Biochemist: The target is a Roadblock/LAMTOR2 domain-containing protein from Nitrososphaera sp.

Target sequence: MDYSRLCEEISQIRDVIAAFVVDKGLLVALAAKPGAQAPDKERLFKILLQIHIMASIPKTNEDFAGPTEYVILQHSNMRVTIIHIGPDQELGIVSAEKPEPSAIIERAKALLRKG

Starting nanobody, numbered sequentially along the chain: QVQLVESGGGLVQAGGSLRLSCAASGRTDNVYAMGWFRQAPGKEREIVGAIHLVVPRTYYADSVRGRVTISRDYAQNTVYLQMNSLKPEDTAVYYCAASQSINSRYFPLESAYNYWGQGTQVTVSS

Modelled complex:
Amino acid sequence: MDYSRLCEEISQIRDVIAAFVVDKGLLVALAAKPGAQAPDKERLFKILLQIHIMASIPKTNEDFAGPTEYVILQHSNMRVTIIHIGPDQELGIVSAEKPEPSAIIERAKALLRKG
Amino acid sequence: QVQLVESGGGLVQAGGSLRLSCAASGRTDNVYAMGWFRQAPGKEREIVGAIHLVVPRTYYADSVRGRVTISRDYAQNTVYLQMNSLKPEDTAVYYCAASQSINSRYFPLESAYNYWGQGTQVTVSS
């Protein structure tokens, strides 16, 4: 797979800021949307550390829950999606969209406000 | 904004070796690739090799593959071009260049490079 081409194509999707592939803990491809504000190298290192942590945590439950398909970290103005694409291989997608929350999340937030 | 200073050029006999250095200064936190280009008299500038500073990948032009190695000093924002088995055809002005494009697809392409050094002369004698 040409991961640099894949990342470039993903970075062109509406609301996507950047895409990257990590293989065995090493960054092997990276692209950002043209015109998007790219993070500096220090920020990129912190993101890669977060990806390593997020990729390893769900493995402890896979004998119970089945293989992990993806992990989503939703900030108020940005989403990071980690997709397992092979053994020790992850695709990361950074998007600036604020997707509609699921009905479960909206319901839970409404219940929290009553408490 | 980014300043590039090449060093290490000079006169060398055919079959010899030479190491070029390129020190980057200024706003280097957003420099994601550095490359070496050369221009011989009467010829167009061509890529020699490039390195992406975040994705650990290098590129070498076919004309120099196996004879050159590009490396970096992470602490000093410096990139090196080691050239071995030099030929008279390698005589050229060698330019260091830097790219602020983060995309790992484009670092081998001259069009991705925004900042250029003044060049250093390499002359290979017979």

Structural biologist: All structures and binding outcomes here are computed predictions, not measurements.

Biochemist: The binder's Tyr32, in CDR1, hydrogen-bonds to the backbone of target Pro39 and rests against Lys41. Does Tyr32Phe strengthen binding?

Structural biologist: No, predicted binding stays about the same. Phenylalanine loses the hydrogen bond but still meets Lys41, so the hydroxyl seems dispensable. The starting design remains the best so far.

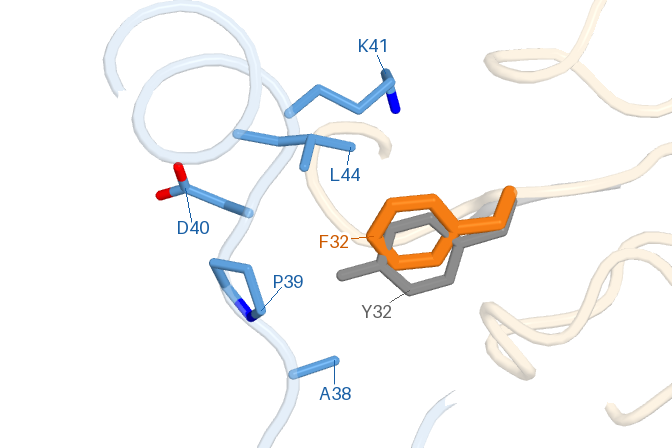
Tyr32Phe near target Pro39 and Lys41, with the old side chain gray, the new one orange and target residues blue. Each close-up shows one of several predicted models, with close polar atoms joined by dashes; the text counts only contacts that most of the models share.

Biochemist: Ser104, in CDR3, hydrogen-bonds to target Ser4 and the Leu30 backbone, and touches Ala29. Would Ser104Leu be preferred over the starting design?

Structural biologist: No, the starting design is predicted to bind better. The variant has no reliable placement on the target. Leucine lacks the hydroxyl and is probably too bulky so close to the target's strand.

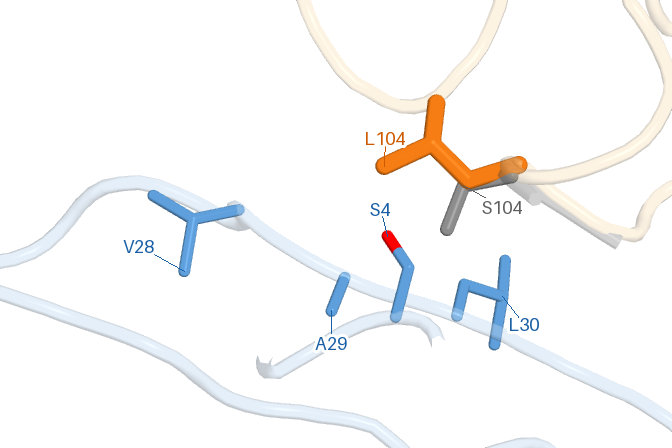
Ser104Leu with target Ser4, Ala29 and Leu30.

Biochemist: At that same serine, between target Ser4 and Leu30, is binding lower or higher after Ser104Tyr?

Structural biologist: Lower, by prediction, and again no trustworthy binding arrangement emerges. Tyrosine has a hydroxyl, but at the end of a large ring, presumably out of position for serine's bonds. Serine stays.

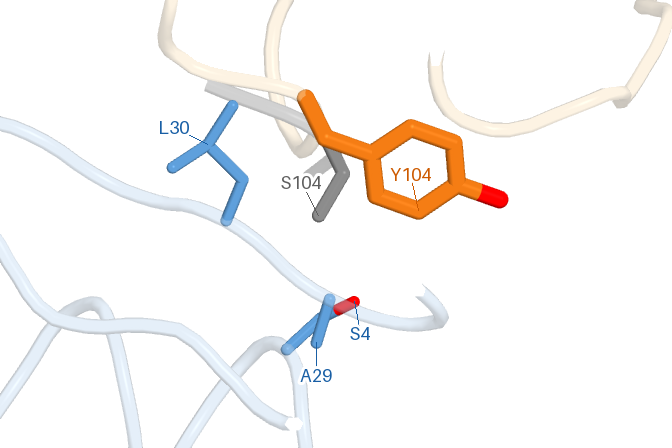
Ser104Tyr beside target Ser4, Ala29 and Leu30.

Biochemist: Pro56, in CDR2, only grazes target Leu27. Would Pro56Val outcompete the starting design?

Structural biologist: Yes, the predictions suggest it would. Valine contacts target Leu26 and forms a backbone hydrogen bond with Leu27. Unlike proline, it has an amide hydrogen and a less constrained backbone, which likely helps it pair with the strand. This becomes the best design so far.

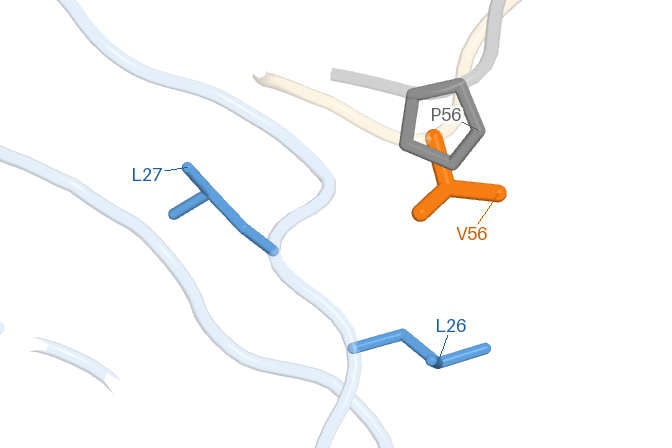
Pro56Val with target Leu26 and Leu27.

Biochemist: Asn30, in CDR1, makes little contact beyond brushing target Lys41. Asn30Tyr: good idea or bad idea for binding?

Structural biologist: Good idea, predicted affinity rises. Tyrosine lies against Asp40 in a target loop, and binder Val55 gains contact with target Leu30. The broad ring probably covers surface that asparagine leaves unused. Tyr30 is carried forward with Val56.

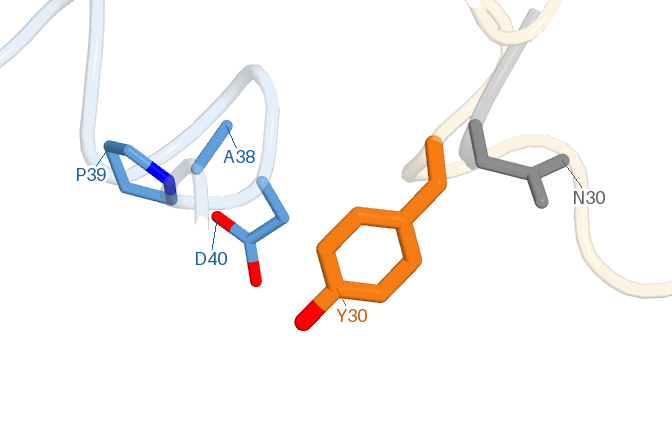
Asn30Tyr alongside target Ala38, Pro39 and Asp40.

Biochemist: Phe107, in CDR3, has no consistent contact with the target. Does Phe107Ile strengthen binding?

Structural biologist: No, computed binding is about level with the best design so far. Isoleucine makes no lasting contact either. Binder Ile102 gains target Ala32, while Val56, Arg57 and Ser104 each give up some contact, with no clear net effect. The mutation is set aside.

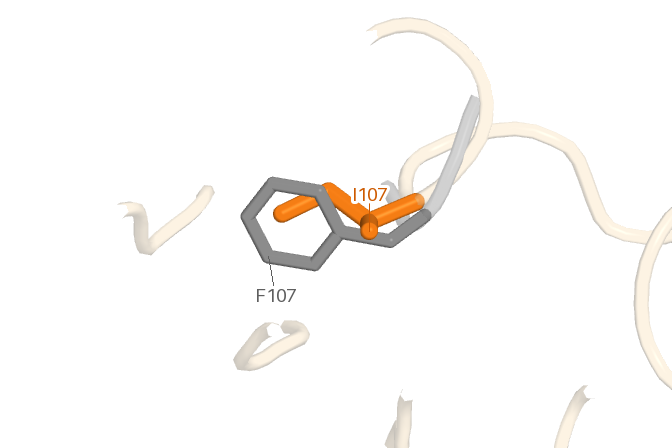
Phe107Ile, with no target residue close enough to draw.

Biochemist: Ile102, in CDR3, nestles against target Leu30 and Leu44. Would Ile102Glu be preferred over the best design so far?

Structural biologist: No, it is predicted to bind far worse. Glutamate touches Leu30 and Ala32 and hydrogen-bonds to the Ala32 backbone, but loses Leu44. Binder Tyr32 also loses Leu44, and Val55 loses Leu30. Burying a charge in this greasy patch likely costs much more than the new bond returns.

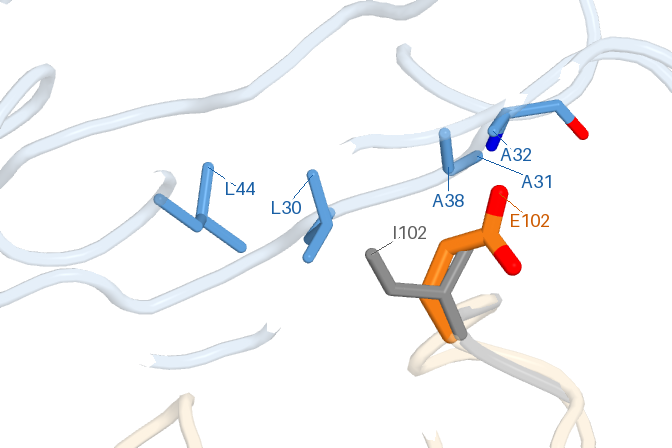
Ile102Glu among target Leu30, Ala32 and Leu44.

Biochemist: Asp29, in CDR1, makes a backbone hydrogen bond with target Lys41 and sits near Asp40, another negative charge. Is binding lower or higher after Asp29Tyr?

Structural biologist: Much lower in the prediction. The charge repulsion goes and a backbone bond to Lys41 remains, but binder Val55 loses target Leu30 and Arg105 loses Ser4. The ring may shift how the binder sits, though the contacts don't fully explain so large a drop.

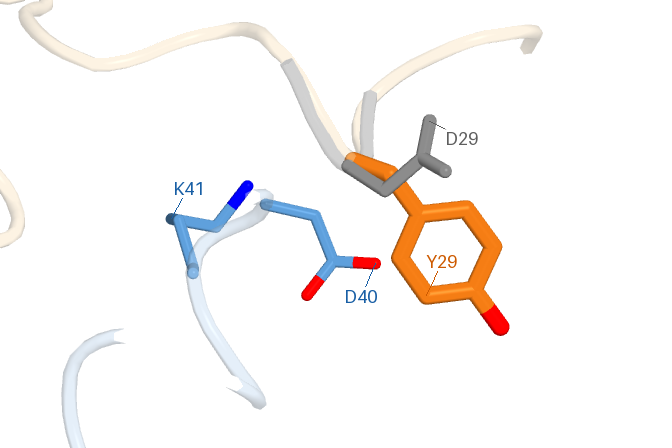
Asp29Tyr near target Asp40 and Lys41.

Biochemist: The binder's Tyr30 rests on target Asp40. Would Tyr30Pro outcompete the best design so far?

Structural biologist: No, it would be expected to lose. Proline only skims target Gln37. Binder Tyr32 and Val54 pick up target Ala38 and Leu30, respectively, but Thr28 and Asp29 lose their backbone bonds to Lys41. Proline probably bends CDR1 away from that residue, besides removing the aromatic surface.

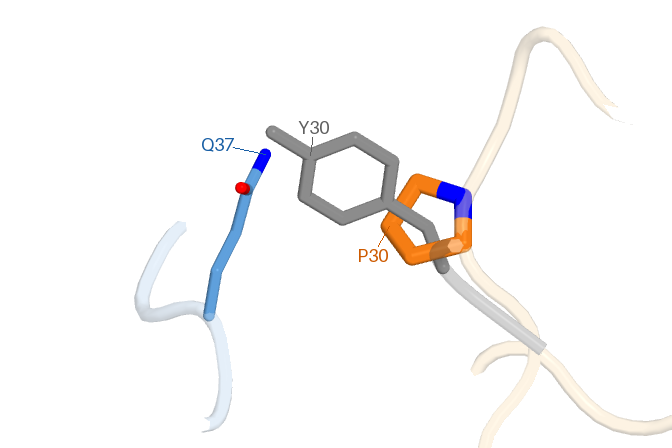
Tyr30Pro near target Gln37, with the old binder laid onto the new pose.

Biochemist: Asn103, in CDR3, touches Ala31 on the target's strand. Is Asn103Tyr a good or bad idea?

Structural biologist: Bad idea; modelled binding drops. Tyrosine reaches target Glu8, Ala31 and Ala32 and hydrogen-bonds to the Ala32 backbone, while binder Ser104 settles against Leu30. However, binder Arg105 loses its packing against Glu8, so the ring may be crowding its neighbor. Asparagine stays.

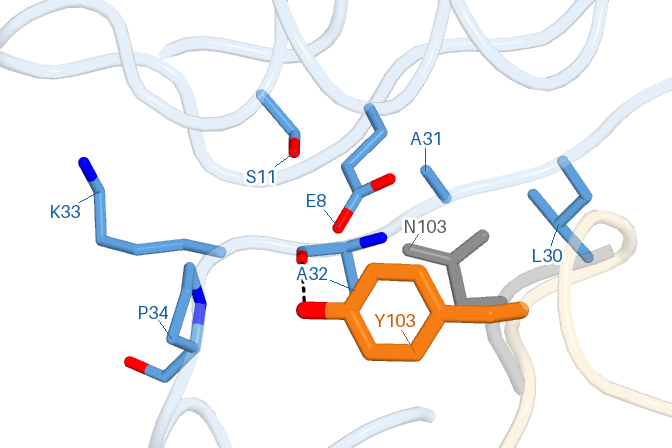
Asn103Tyr with target Glu8, Ala31 and Ala32.

Biochemist: Arg105 lies along target Ser4, Arg5 and Glu8, forming a salt bridge with Glu8 but sitting near Arg5's positive charge. Phe107 still has no regular contact. Does Arg105Leu/Phe107Ile strengthen binding?

Structural biologist: Yes, predicted binding strengthens, making this the best design so far. Leu105 covers the same helix residues with neither salt bridge nor repulsion, and Ile107 stays off the target. Binder Tyr32, Val56 and Ser104 lose some packing. Since Phe107Ile alone is neutral, the gain probably comes from leucine relieving the repulsion, though the mutations could act together.

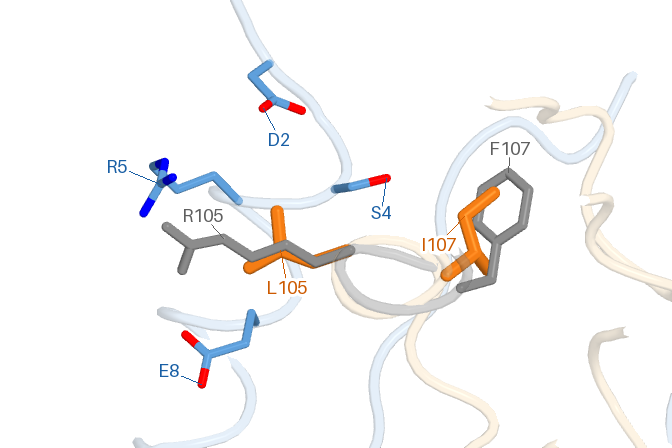
Arg105Leu/Phe107Ile with target Ser4, Arg5 and Glu8.

Biochemist: Thr28, in CDR1, hydrogen-bonds through its backbone to target Lys41. Val55, in CDR2, lies across target Leu27, Val28, Ala29 and Leu30. Would Thr28Glu/Val55Trp be preferred?

Structural biologist: No, the best design so far is predicted to bind far better, and the variant cannot be placed with confidence. Tryptophan may be too large for valine's seat on the strand, or glutamate may be unwelcome near target Asp40. Neither mutation appears alone, so the cause is unresolved.

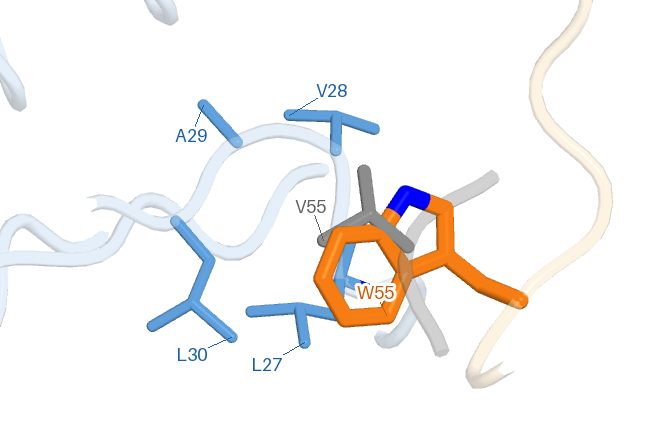
Val55Trp with target Leu27 through Leu30, the variant laid onto the earlier design's pose.

Biochemist: Asp29 still has its backbone bond to target Lys41 and its charge near Asp40. Is binding lower or higher after Asp29Gln?

Structural biologist: Neither; the prediction is essentially the same. Glutamine keeps the backbone bond and touches Asp40 without repelling it. That repulsion therefore seems to cost little, and the position appears to accept a flexible polar side chain more readily than tyrosine's ring. Aspartate is retained.

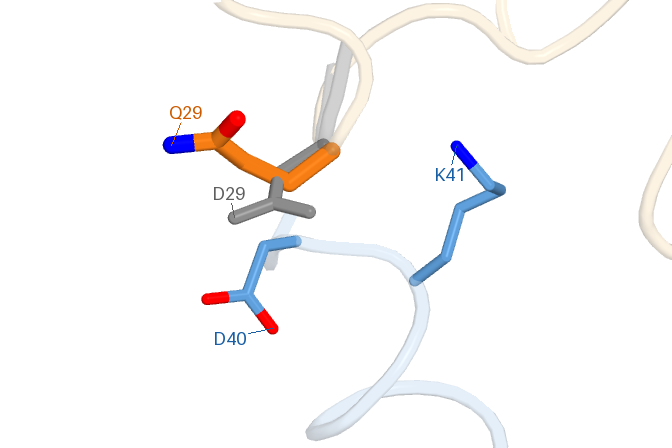
Asp29Gln beside target Asp40 and Lys41.

Biochemist: Leu53, in CDR2, lightly touches target Lys41 and Phe45. Would Leu53Ile outcompete the best design so far?

Structural biologist: No, the prediction has it losing. Isoleucine just reaches Lys41 and no longer Phe45. Such faint contacts explain little, but branching closer to the backbone may disturb the loop that presents Val54 and Val55.

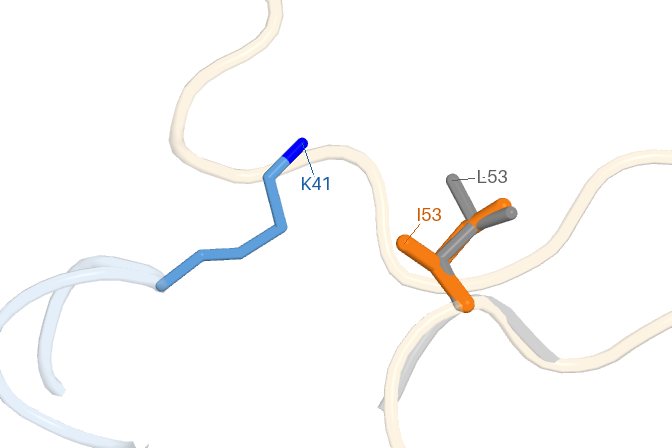
Leu53Ile near target Lys41.

Biochemist: Ser104 still hydrogen-bonds to target Ser4 and, through both backbone and side chain, to Leu30. Ser104Pro: good idea or bad?

Structural biologist: Bad idea; predicted binding falls sharply, with no dependable pose. Proline removes both the hydroxyl and the amide hydrogen. Taken with leucine and tyrosine, this suggests the site needs a small residue able to make serine's bonds.

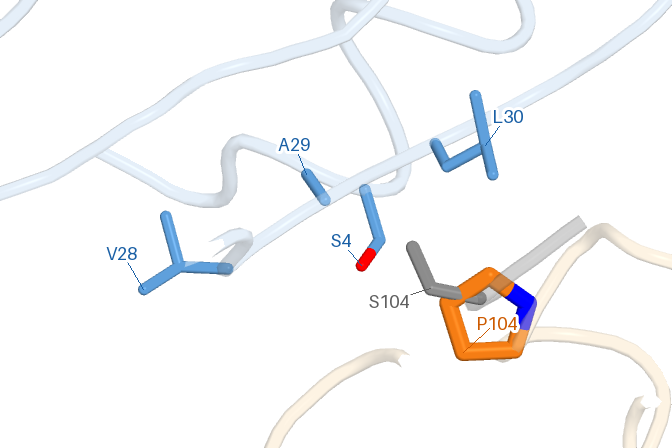
Ser104Pro with target Ser4, Ala29 and Leu30.

Biochemist: Ile102 still sits against target Leu30 and Leu44. Does Ile102Phe strengthen binding?

Structural biologist: No, computed binding gets much weaker. Phenylalanine touches target Leu30, Ala31, Ala32, Ala38 and Leu44, while binder Val56 regains Leu26 and Asn103 hydrogen-bonds to Glu8. Those added contacts don't explain the loss. Since glutamate also fares badly, the site may need isoleucine's compact shape as well as its hydrophobicity.

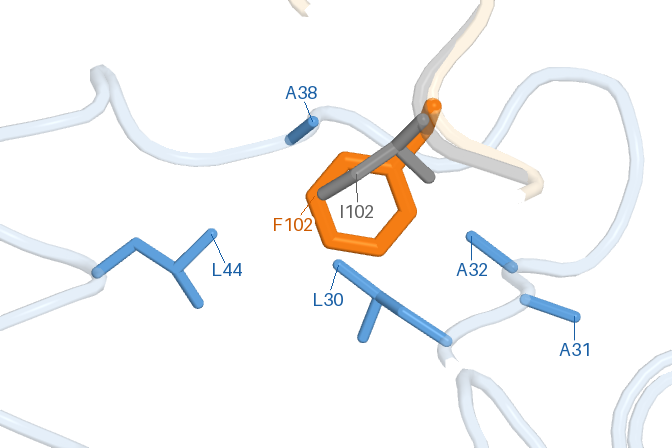
Ile102Phe among target Leu30, Ala31, Ala32, Ala38 and Leu44.

Biochemist: Which design is best overall?

Structural biologist: The one carrying Asn30Tyr/Pro56Val/Arg105Leu/Phe107Ile. It is predicted to bind far better than the start, with moderate confidence in the modelled interface.

Final sequence: QVQLVESGGGLVQAGGSLRLSCAASGRTDYVYAMGWFRQAPGKEREIVGAIHLVVVRTYYADSVRGRVTISRDYAQNTVYLQMNSLKPEDTAVYYCAASQSINSLYIPLESAYNYWGQGTQVTVSS

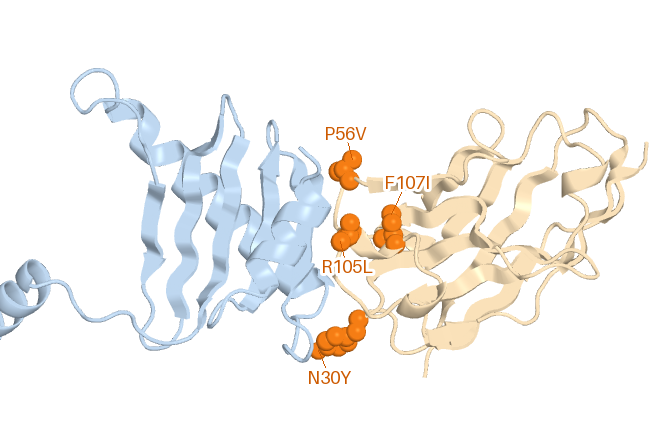
The final complex, target pale blue and binder pale orange, with side chains that differ from the start as orange spheres.

Biochemist: What does this target want from a binder?

Structural biologist: Along the target's strand residues Leu27 to Ala32, the predictions favor backbone pairing and compact side chains: binder Val55, a backbone at 56 free to bond with Leu27, Asn103 by Ala31, and Ser104 bonded to Leu30 and Ser4. Binder Ile102 fits between target Leu30 and Leu44, and Val54 meets Lys41, Leu44 and Phe45.

Around target Pro39 to Lys41, they favor rings at binder positions 30 and 32, aspartate or glutamine at 29, and intact CDR1 backbone bonds to Lys41. On the helix bearing Arg5 and Glu8, they appear to favor uncharged leucine at 105, beside Tyr106 hydrogen-bonded to Glu8.

They disfavor proline at binder positions 30, 56 and 104, aromatic rings at 29 and 102 through 104, leucine at 104, a negative charge at 102, and isoleucine at 53. Extra contacts alone are a poor guide to predicted binding here.